# A nanobody against the helical face of LMOf2365_1087

The nanobody covers a mostly helical surface of the UPF0358 protein LMOf2365_1087 from Listeria monocytogenes serotype 4b. Two stretches far apart in sequence meet here, mixing leucines and smaller nonpolar residues with lysines and glutamates. All structures and binding outcomes here are computed predictions, not experimental measurements.

Target sequence: MANKKIDHREEAVELLKQDAKRILQLIKVQMDNLTLPQCPAYEEVLDTQMYGLSREINFATRLGLIEPEEGKKLMSTLEKELSTLHELSMSKK

Starting nanobody: QLQLVESGGGLVQAGGSMRLSCAASRNVSDDTMGWHRQAPGKQRELVAKIFIELTVYADSVKGRFTISRDNTKNTVYLQMNSLKVEDTAVYYCAAEENSGSDAYWGQGTQVTVSS

Here is the predicted structure of the unmutated complex.
Amino acid sequence: MANKKIDHREEAVELLKQDAKRILQLIKVQMDNLTLPQCPAYEEVLDTQMYGLSREINFATRLGLIEPEEGKKLMSTLEKELSTLHELSMSKK
Amino acid sequence: QLQLVESGGGLVQAGGSMRLSCAASRNVSDDTMGWHRQAPGKQRELVAKIFIELTVYADSVKGRFTISRDNTKNTVYLQMNSLKVEDTAVYYCAAEENSGSDAYWGQGTQVTVSS
């Protein structure tokens, strides 16, 4: 039996999707709770998750598993959502 | 609540092309959207899915089908080229629910490829 080439792109995309969805969930929880006291650590968690995702994207891109533009769009989409959260948070003041 | 409505199916000759559309009732730009198909007597199978701009395709359609989205219209597309008789199926639009394994499904659209 020939050893079939495993499609690591599909695995990489799924892993990146899981991590990106975790970040989106954290952002949406904060957006849904703007009238409540903000958790002091949420910004640290979001910053850490965003940095981690950027390193995962860089790794996948260097392996040729995703295209550079795919990674750029993933990050810019999340950065846009985070910016929206910051704007909403400031407008409540 | 999310409603999905497919359109664009029909009869096409082998080697031809067809584009399916899936209109969503709300913004789905952050959701994982996909196309599945079910041929008579077979289980429903993934054809393609897209999350933001990350795409995944079934091996049987790679290089022939392209999933895309237009977030200003809340619409997801499946461009099907070089169609084969074995692509004949009901095609369903799907959205993955953030909180679980449940998905939202459209009604399906029939694609029939004749030789």

Residues are numbered sequentially along each chain, not by an antibody scheme, and all mutations are in the binder. The site runs from target R9, E10 and V13 at one end, past K17, A20, K21, L74 and T77, to L24 and E81 at the other.

## The CDR2 contacts

The starting nanobody is the initial running best. The first design makes T55E in CDR2, where the threonine's backbone forms a hydrogen bond with target R9. It is predicted to bind far worse. No reliable pose emerges, so contacts cannot explain the loss. One possibility is that a longer, charged side chain unsettles this stretch of backbone.

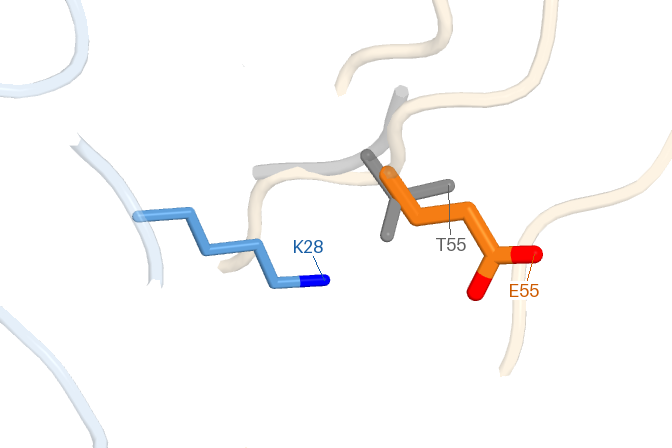
T55E is shown with target K28, the old binder laid onto the new pose, with the old side chain in gray, the new one in orange and the target in blue. Here and below, any dashes link polar atoms that lie close in one sampled model; the description keeps to bonds found in a majority of the models.

The next design combines I52P in CDR2 with N98D and D102N in CDR3. Binder I52 rests against target K73, L74 and T77, while N98 grazes target K21, Q25 and K28, and D102 has no stable partner. The result is a large predicted loss, and the binder cannot be placed with confidence. Proline is a plausible cause, since it removes a branched hydrophobic side chain and restricts the backbone, but its effect is not isolated.

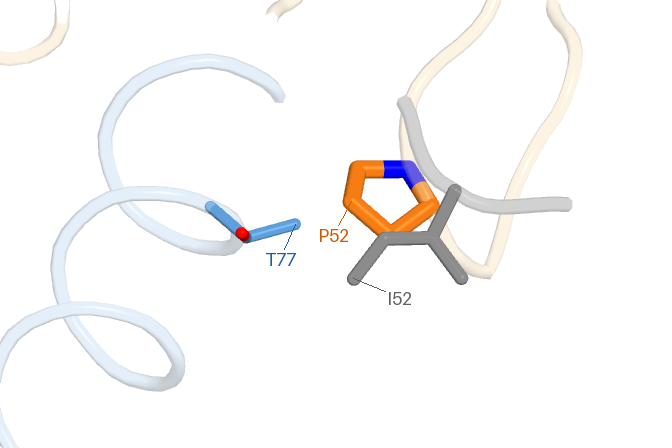
I52P is shown with target T77, the old binder superimposed on the new pose.

## CDR1 and CDR3 around target K21, L24 and E81

D30F replaces a CDR1 aspartate that lies against target L24 and close to the like charge of target E81. This design is predicted to bind better and becomes the running best. F30 contacts target L24, T77 and E81. The gain probably comes from removing a repulsion and giving the leucine a nonpolar partner.

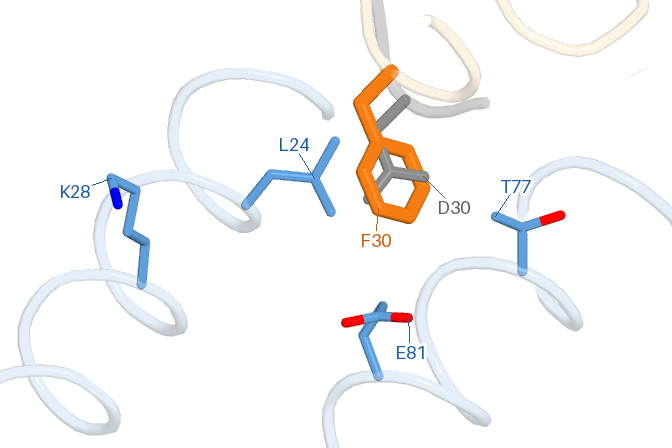
D30F is shown among target L24, K28, T77 and E81.

F30D, I52A and N98D come next. In the running best, F30 covers target L24, T77 and E81, I52 meets target L74 and T77, and N98 leans on target K21. The combination ranks far worse. D30 gains a salt bridge to target K28 and D98 one to target K21, but D30 again sits near target E81, and A52 keeps only target L74. The new ion pairs apparently cannot make up for the lost nonpolar packing.

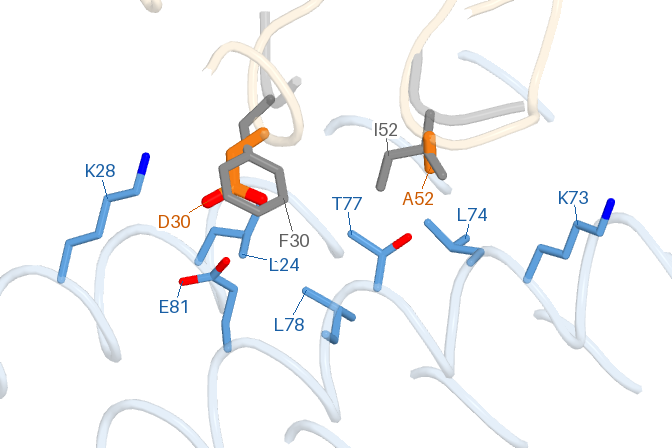
F30D and I52A are shown with target L24, K28, K73, L74, T77, L78 and E81.

Another design alters all three loops with T32Q, L54N and N98E. Beforehand, T32 hydrogen-bonds to target K21, L54 lies against target V13 and E70, and N98 also touches K21. By the model, it is much less likely to bind. The binder adopts a different pose, with Q32 brushing target T77, N54 brushing target L24, and E98 forming a salt bridge with target K72. The mutations may undermine the original fit, though none can be singled out.

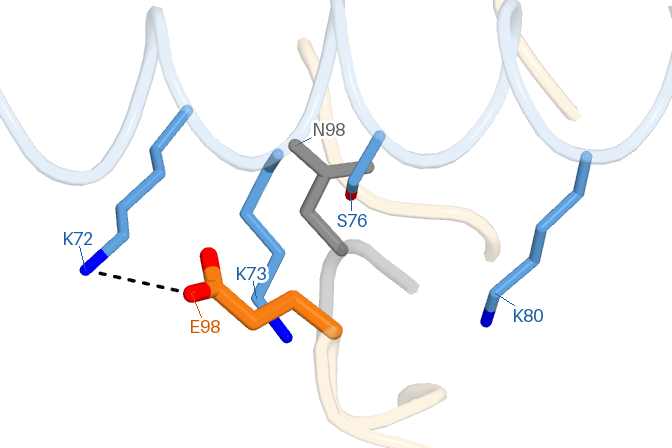
N98E is shown with target K72, K73, S76 and K80, the old binder overlaid on the new pose.

S29R and N98D change a CDR1 serine with no lasting target contact and the asparagine against target K21. The pair is predicted to be advantageous, and both join F30 in the running best. R29 forms a salt bridge with target E81, and D98 forms one with target K21. Charge complementarity is the likely reason, although this design does not separate the two contributions.

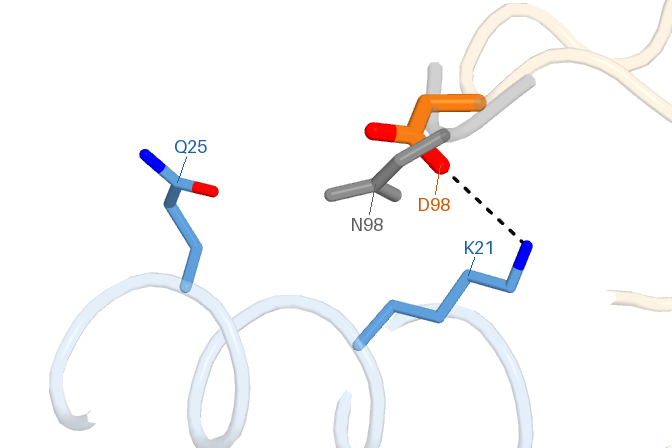
N98D is shown beside target K21 and Q25.

D31Q in CDR1 and G100S in CDR3 replace residues that do not steadily engage the target. The design ranks about the same, leaving the running best unchanged. Neither new side chain finds a partner. Binder T32 loses its packing against target K17, and binder K49 its salt bridge to target E14, which suggests that neither contact is essential.

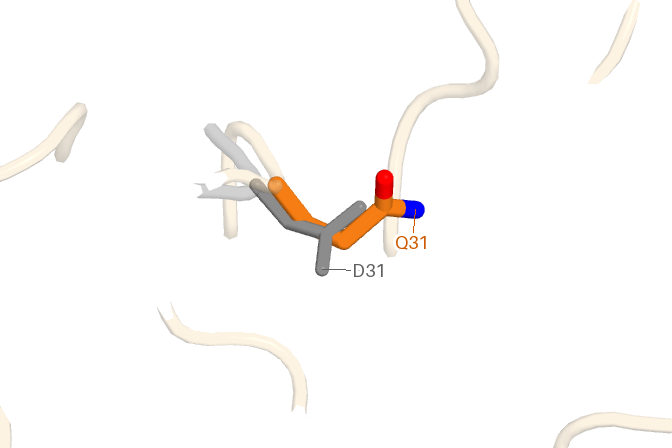
D31Q is shown with no target residue close enough to draw.

R29A removes the arginine that pairs with target E81. It is predicted to be tolerated, with little change, and the running best keeps R29. A29 has no steady contact. Elsewhere, binder T32 hydrogen-bonds to target K17, binder D59 pairs with target K5, and binder E53 approaches the like charge of target E69. The E81 bridge seems dispensable, which points indirectly to D98 as the more useful half of the earlier pair.

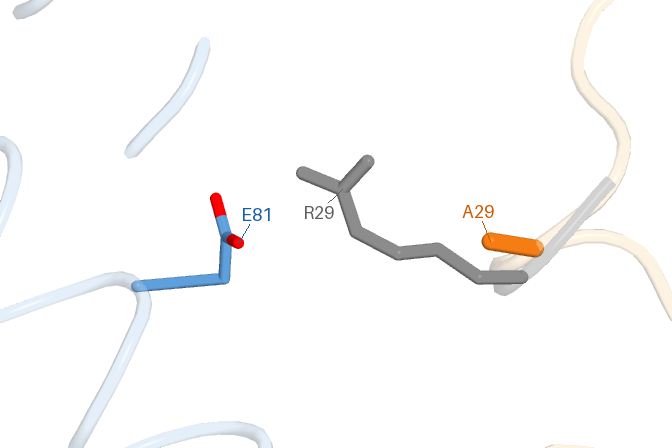
R29A is shown next to target E81.

F30H, F51E and I52A replace three hydrophobic residues. F30 contacts target L24, T77 and E81, F51 lies across target K17, A20 and K21, and I52 touches target L74 and T77. Predicted binding is far worse, with no dependable pose. Glutamate might seem suited to the two lysines, but F51 probably uses their hydrocarbon stems and the alanine as a nonpolar surface. Each mutation's share of the loss is unknown.

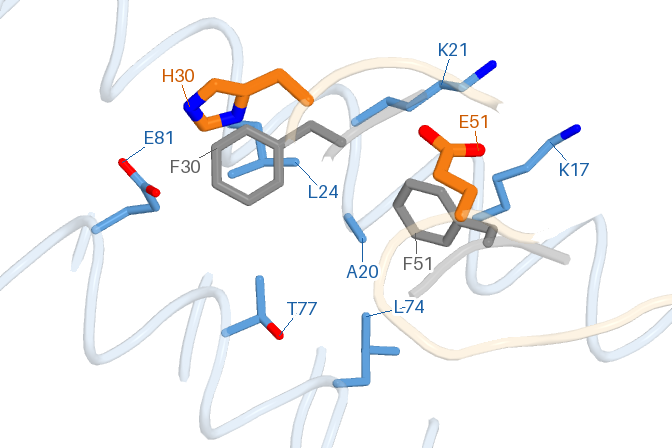
F51E and F30H are shown with target K17, A20, K21, L24, L74, T77 and E81.

D31Q and G100S return alongside E97S in CDR3, all at positions without a steady target contact. The prediction is essentially unchanged, and the running best stays. The new residues make no stable contacts either, while binder T32 gains a hydrogen bond to target K17 and binder F30 leaves target T77. These three positions appear to contribute little.

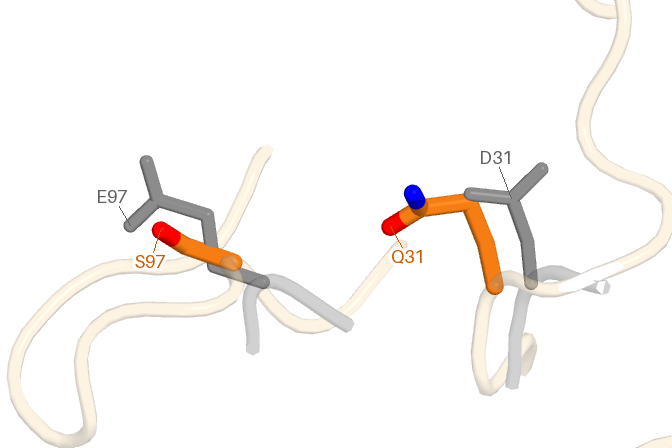
D31Q and E97S are shown with no target residue near enough to include.

## CDR2 against target K73, L74 and T77

E53G removes a side chain that rests on target K73, and the accompanying G100S changes a residue with no regular partner. This design ranks level with the running best and is not carried forward. G53 only skims target E70 and K73. Binder T32 trades packing for a hydrogen bond at target K17, and binder K49 loses its bridge to target E14. The glutamate's contact seems to add little, perhaps because it is exposed to water.

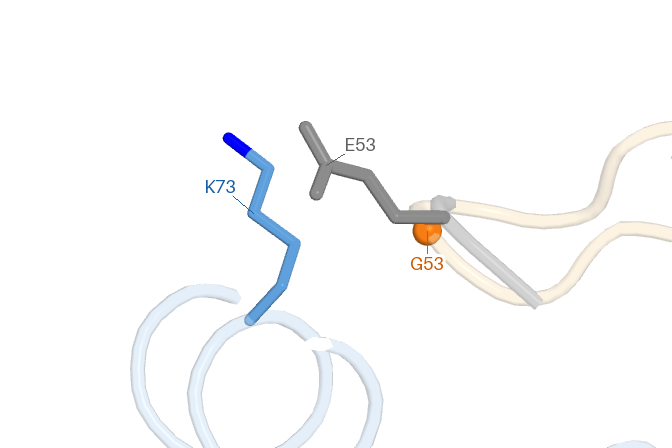
E53G is shown beside target K73.

I52A, now alone, shortens the side chain that sits against target L74 and T77. It is predicted to be severely damaging. A52 scarcely reaches L74. Binder L54 picks up target L16, while T32's packing on target K17 and K49's bridge to target E14 disappear. Those two contacts also vanish in neutral designs, so the likely cause is the lost hydrophobic bulk at position 52. That could also account for much of the loss in both earlier combinations containing I52A.

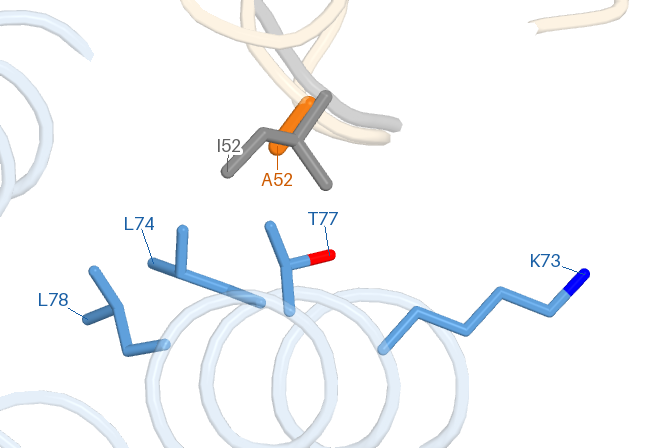
I52A is shown with target K73, L74, T77 and L78.

The next design joins D31Q and E53G with A103P in CDR3. Of the old residues, only E53 has a steady contact, with target K73. There is a slight predicted gain, and all three mutations enter the running best. G53 lightly touches target E70 and K73, while Q31 and P103 have no stable partners. Binder T32 switches from packing to hydrogen bonding at target K17, and binder F30 loses target T77. The contacts do not explain the gain, though proline may help set the shape of CDR3.

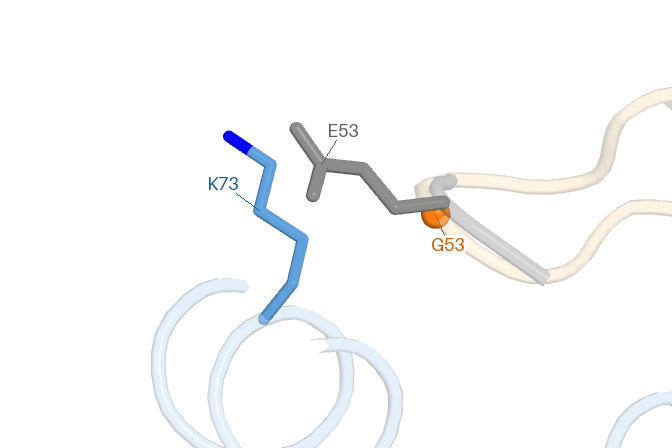
E53G is shown in this design with target K73.

I52F and T55G alter the isoleucine now contacting target K73, L74 and T77 and the threonine whose backbone bonds to target R9. The design ranks far worse. F52 still meets L74 and T77 but not K73, and G55 keeps only a faint contact with R9. A flat ring may fit less well than isoleucine, or glycine may loosen the backbone. New contacts elsewhere, including a salt bridge from binder K62 to target D7, do not appear to compensate.

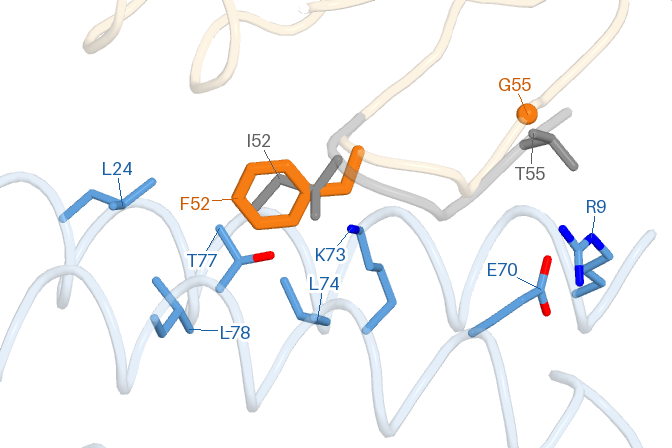
I52F and T55G are shown with target R9, L24, E70, K73, L74, T77 and L78.

## The end of the site at target L24 and E81

R29S, F30D and G53E restore three starting residues. In the running best, R29 pairs with target E81, F30 lies on target L24 and E81, and G53 hardly reaches target E70 and K73. A large predicted loss follows. S29 has no steady partner, D30 makes a backbone hydrogen bond to target K21, and E53 forms a salt bridge with target K73, which binder I52 no longer touches. Since changes at 29 and 53 matter little in other designs, F30D is the likeliest cause.

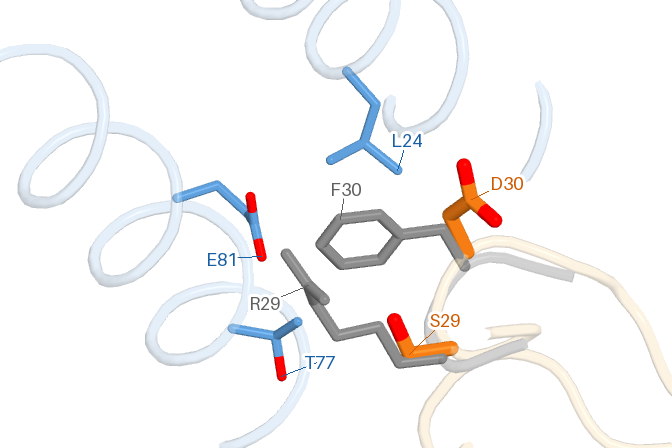
F30D and R29S are shown with target L24, T77 and E81.

K49Y and I52R replace a CDR2 lysine near the like charge of target K17 and the isoleucine on target K73, L74 and T77. The model finds this design much less likely to bind. Yet Y49 hydrogen-bonds to target E14, and R52 stretches across target L24, L74, T77 and E81, with hydrogen bonds to T77 and a salt bridge to E81. Binder F30 shifts from target E81 to K28, and binder L54 loses target E70. Burying a charge among leucines may cost more than the new bonds return, though K49Y could also contribute.

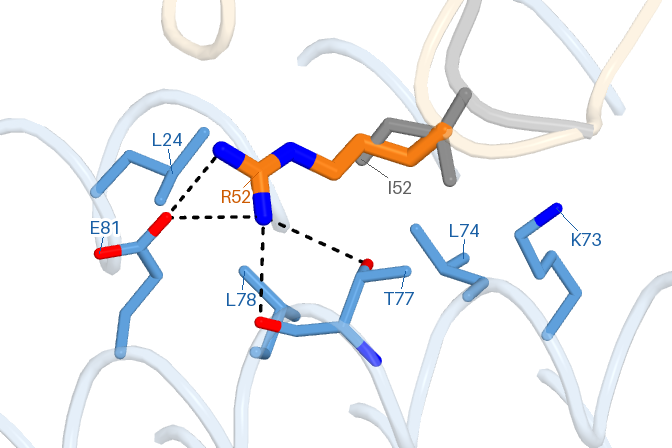
I52R is shown among target L24, K73, L74, T77, L78 and E81.

R29A and F30L change the arginine paired with target E81 and the ring against target L24 and E81. Predicted binding holds about steady, and the running best is retained. A29 loses the bridge, but L30 keeps both of the ring's partners. Binder T32 moves its hydrogen bond from target K17 to K21, and binder D59 pairs with target K4. Position 30 seems to need hydrophobic character more than an aromatic ring.

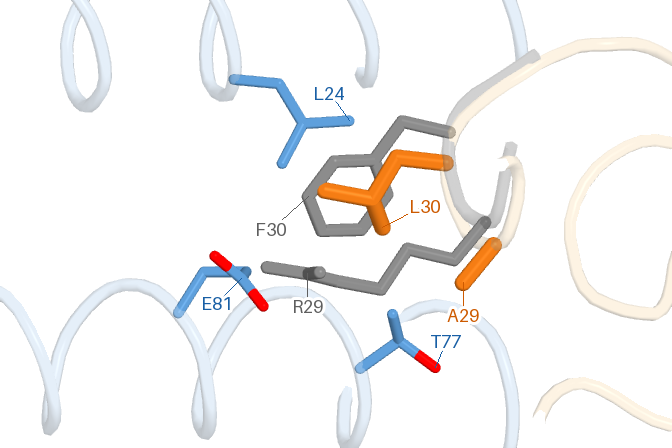
F30L and R29A are shown with target L24, T77 and E81.

R29A, F30N and P103Y change the same two residues facing target L24 and E81, plus a proline with no steady target contact. This design is predicted to bind worse. N30 touches only target L24, and neither A29 nor Y103 finds a partner. Binder T55 gains hydrogen bonds to target R9 and E70, while binder L54 leaves E70. Because R29A is tolerated alone, the polar residue at 30 is a likely cause, but an effect of P103Y cannot be excluded.

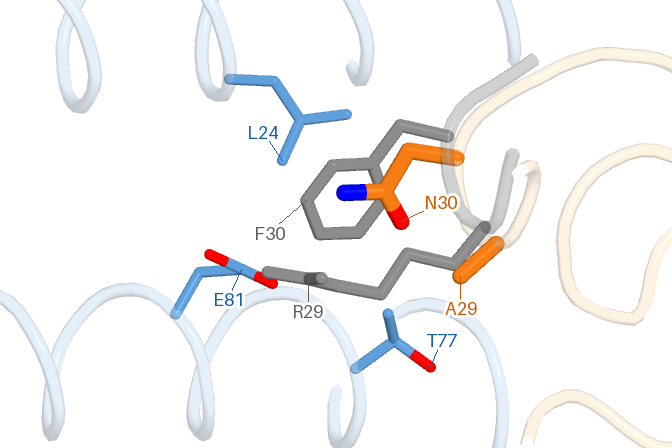
F30N and R29A are shown with target L24, T77 and E81.

## The whole interface

The best design overall carries S29R, D30F, D31Q, E53G, N98D and A103P. It is predicted to bind far better than the start, and its interface is modelled with confidence.

Its sequence: QLQLVESGGGLVQAGGSMRLSCAASRNVRFQTMGWHRQAPGKQRELVAKIFIGLTVYADSVKGRFTISRDNTKNTVYLQMNSLKVEDTAVYYCAAEEDSGSDPYWGQGTQVTVSS

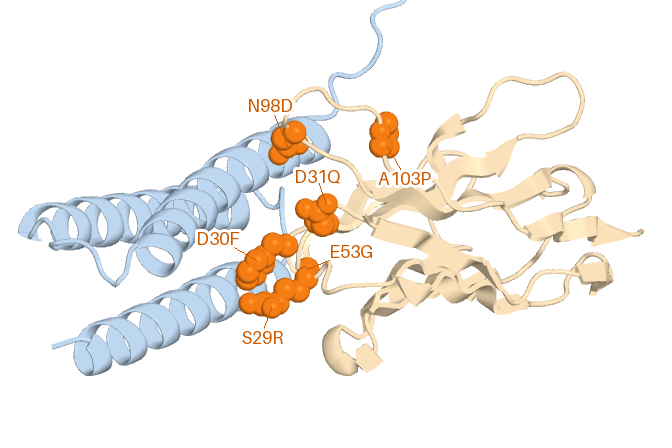
The whole final complex is shown with the target in pale blue, the binder in pale orange and side chains that differ from the start as orange spheres.

The predictions favor hydrophobic side chains against the target's leucines. The clearest evidence is for isoleucine at binder position 52, on target L74 and T77, and for phenylalanine or leucine at binder position 30, on target L24. Binder F51, L54 and V56 extend the packing across target A20 and V13, though none is tested alone. Threonine is favored at binder position 55, where the backbone bonds to target R9.

Around this core, the favored design matches charges, with binder E96 and D98 facing target K17 and K21. The bridge from binder R29 to target E81 appears optional, and binder positions 31, 53, 97 and 100 tolerate the substitutions seen in the neutral designs.

The predictions argue against shrinking I52, placing aspartate at 30 or placing glutamate at 55. Proline, phenylalanine or arginine at 52, other polar residues at 30 and glycine at 55 also look unfavorable, although they appear only in combinations. On this surface, the model favors added salt bridges only when the nonpolar packing stays intact.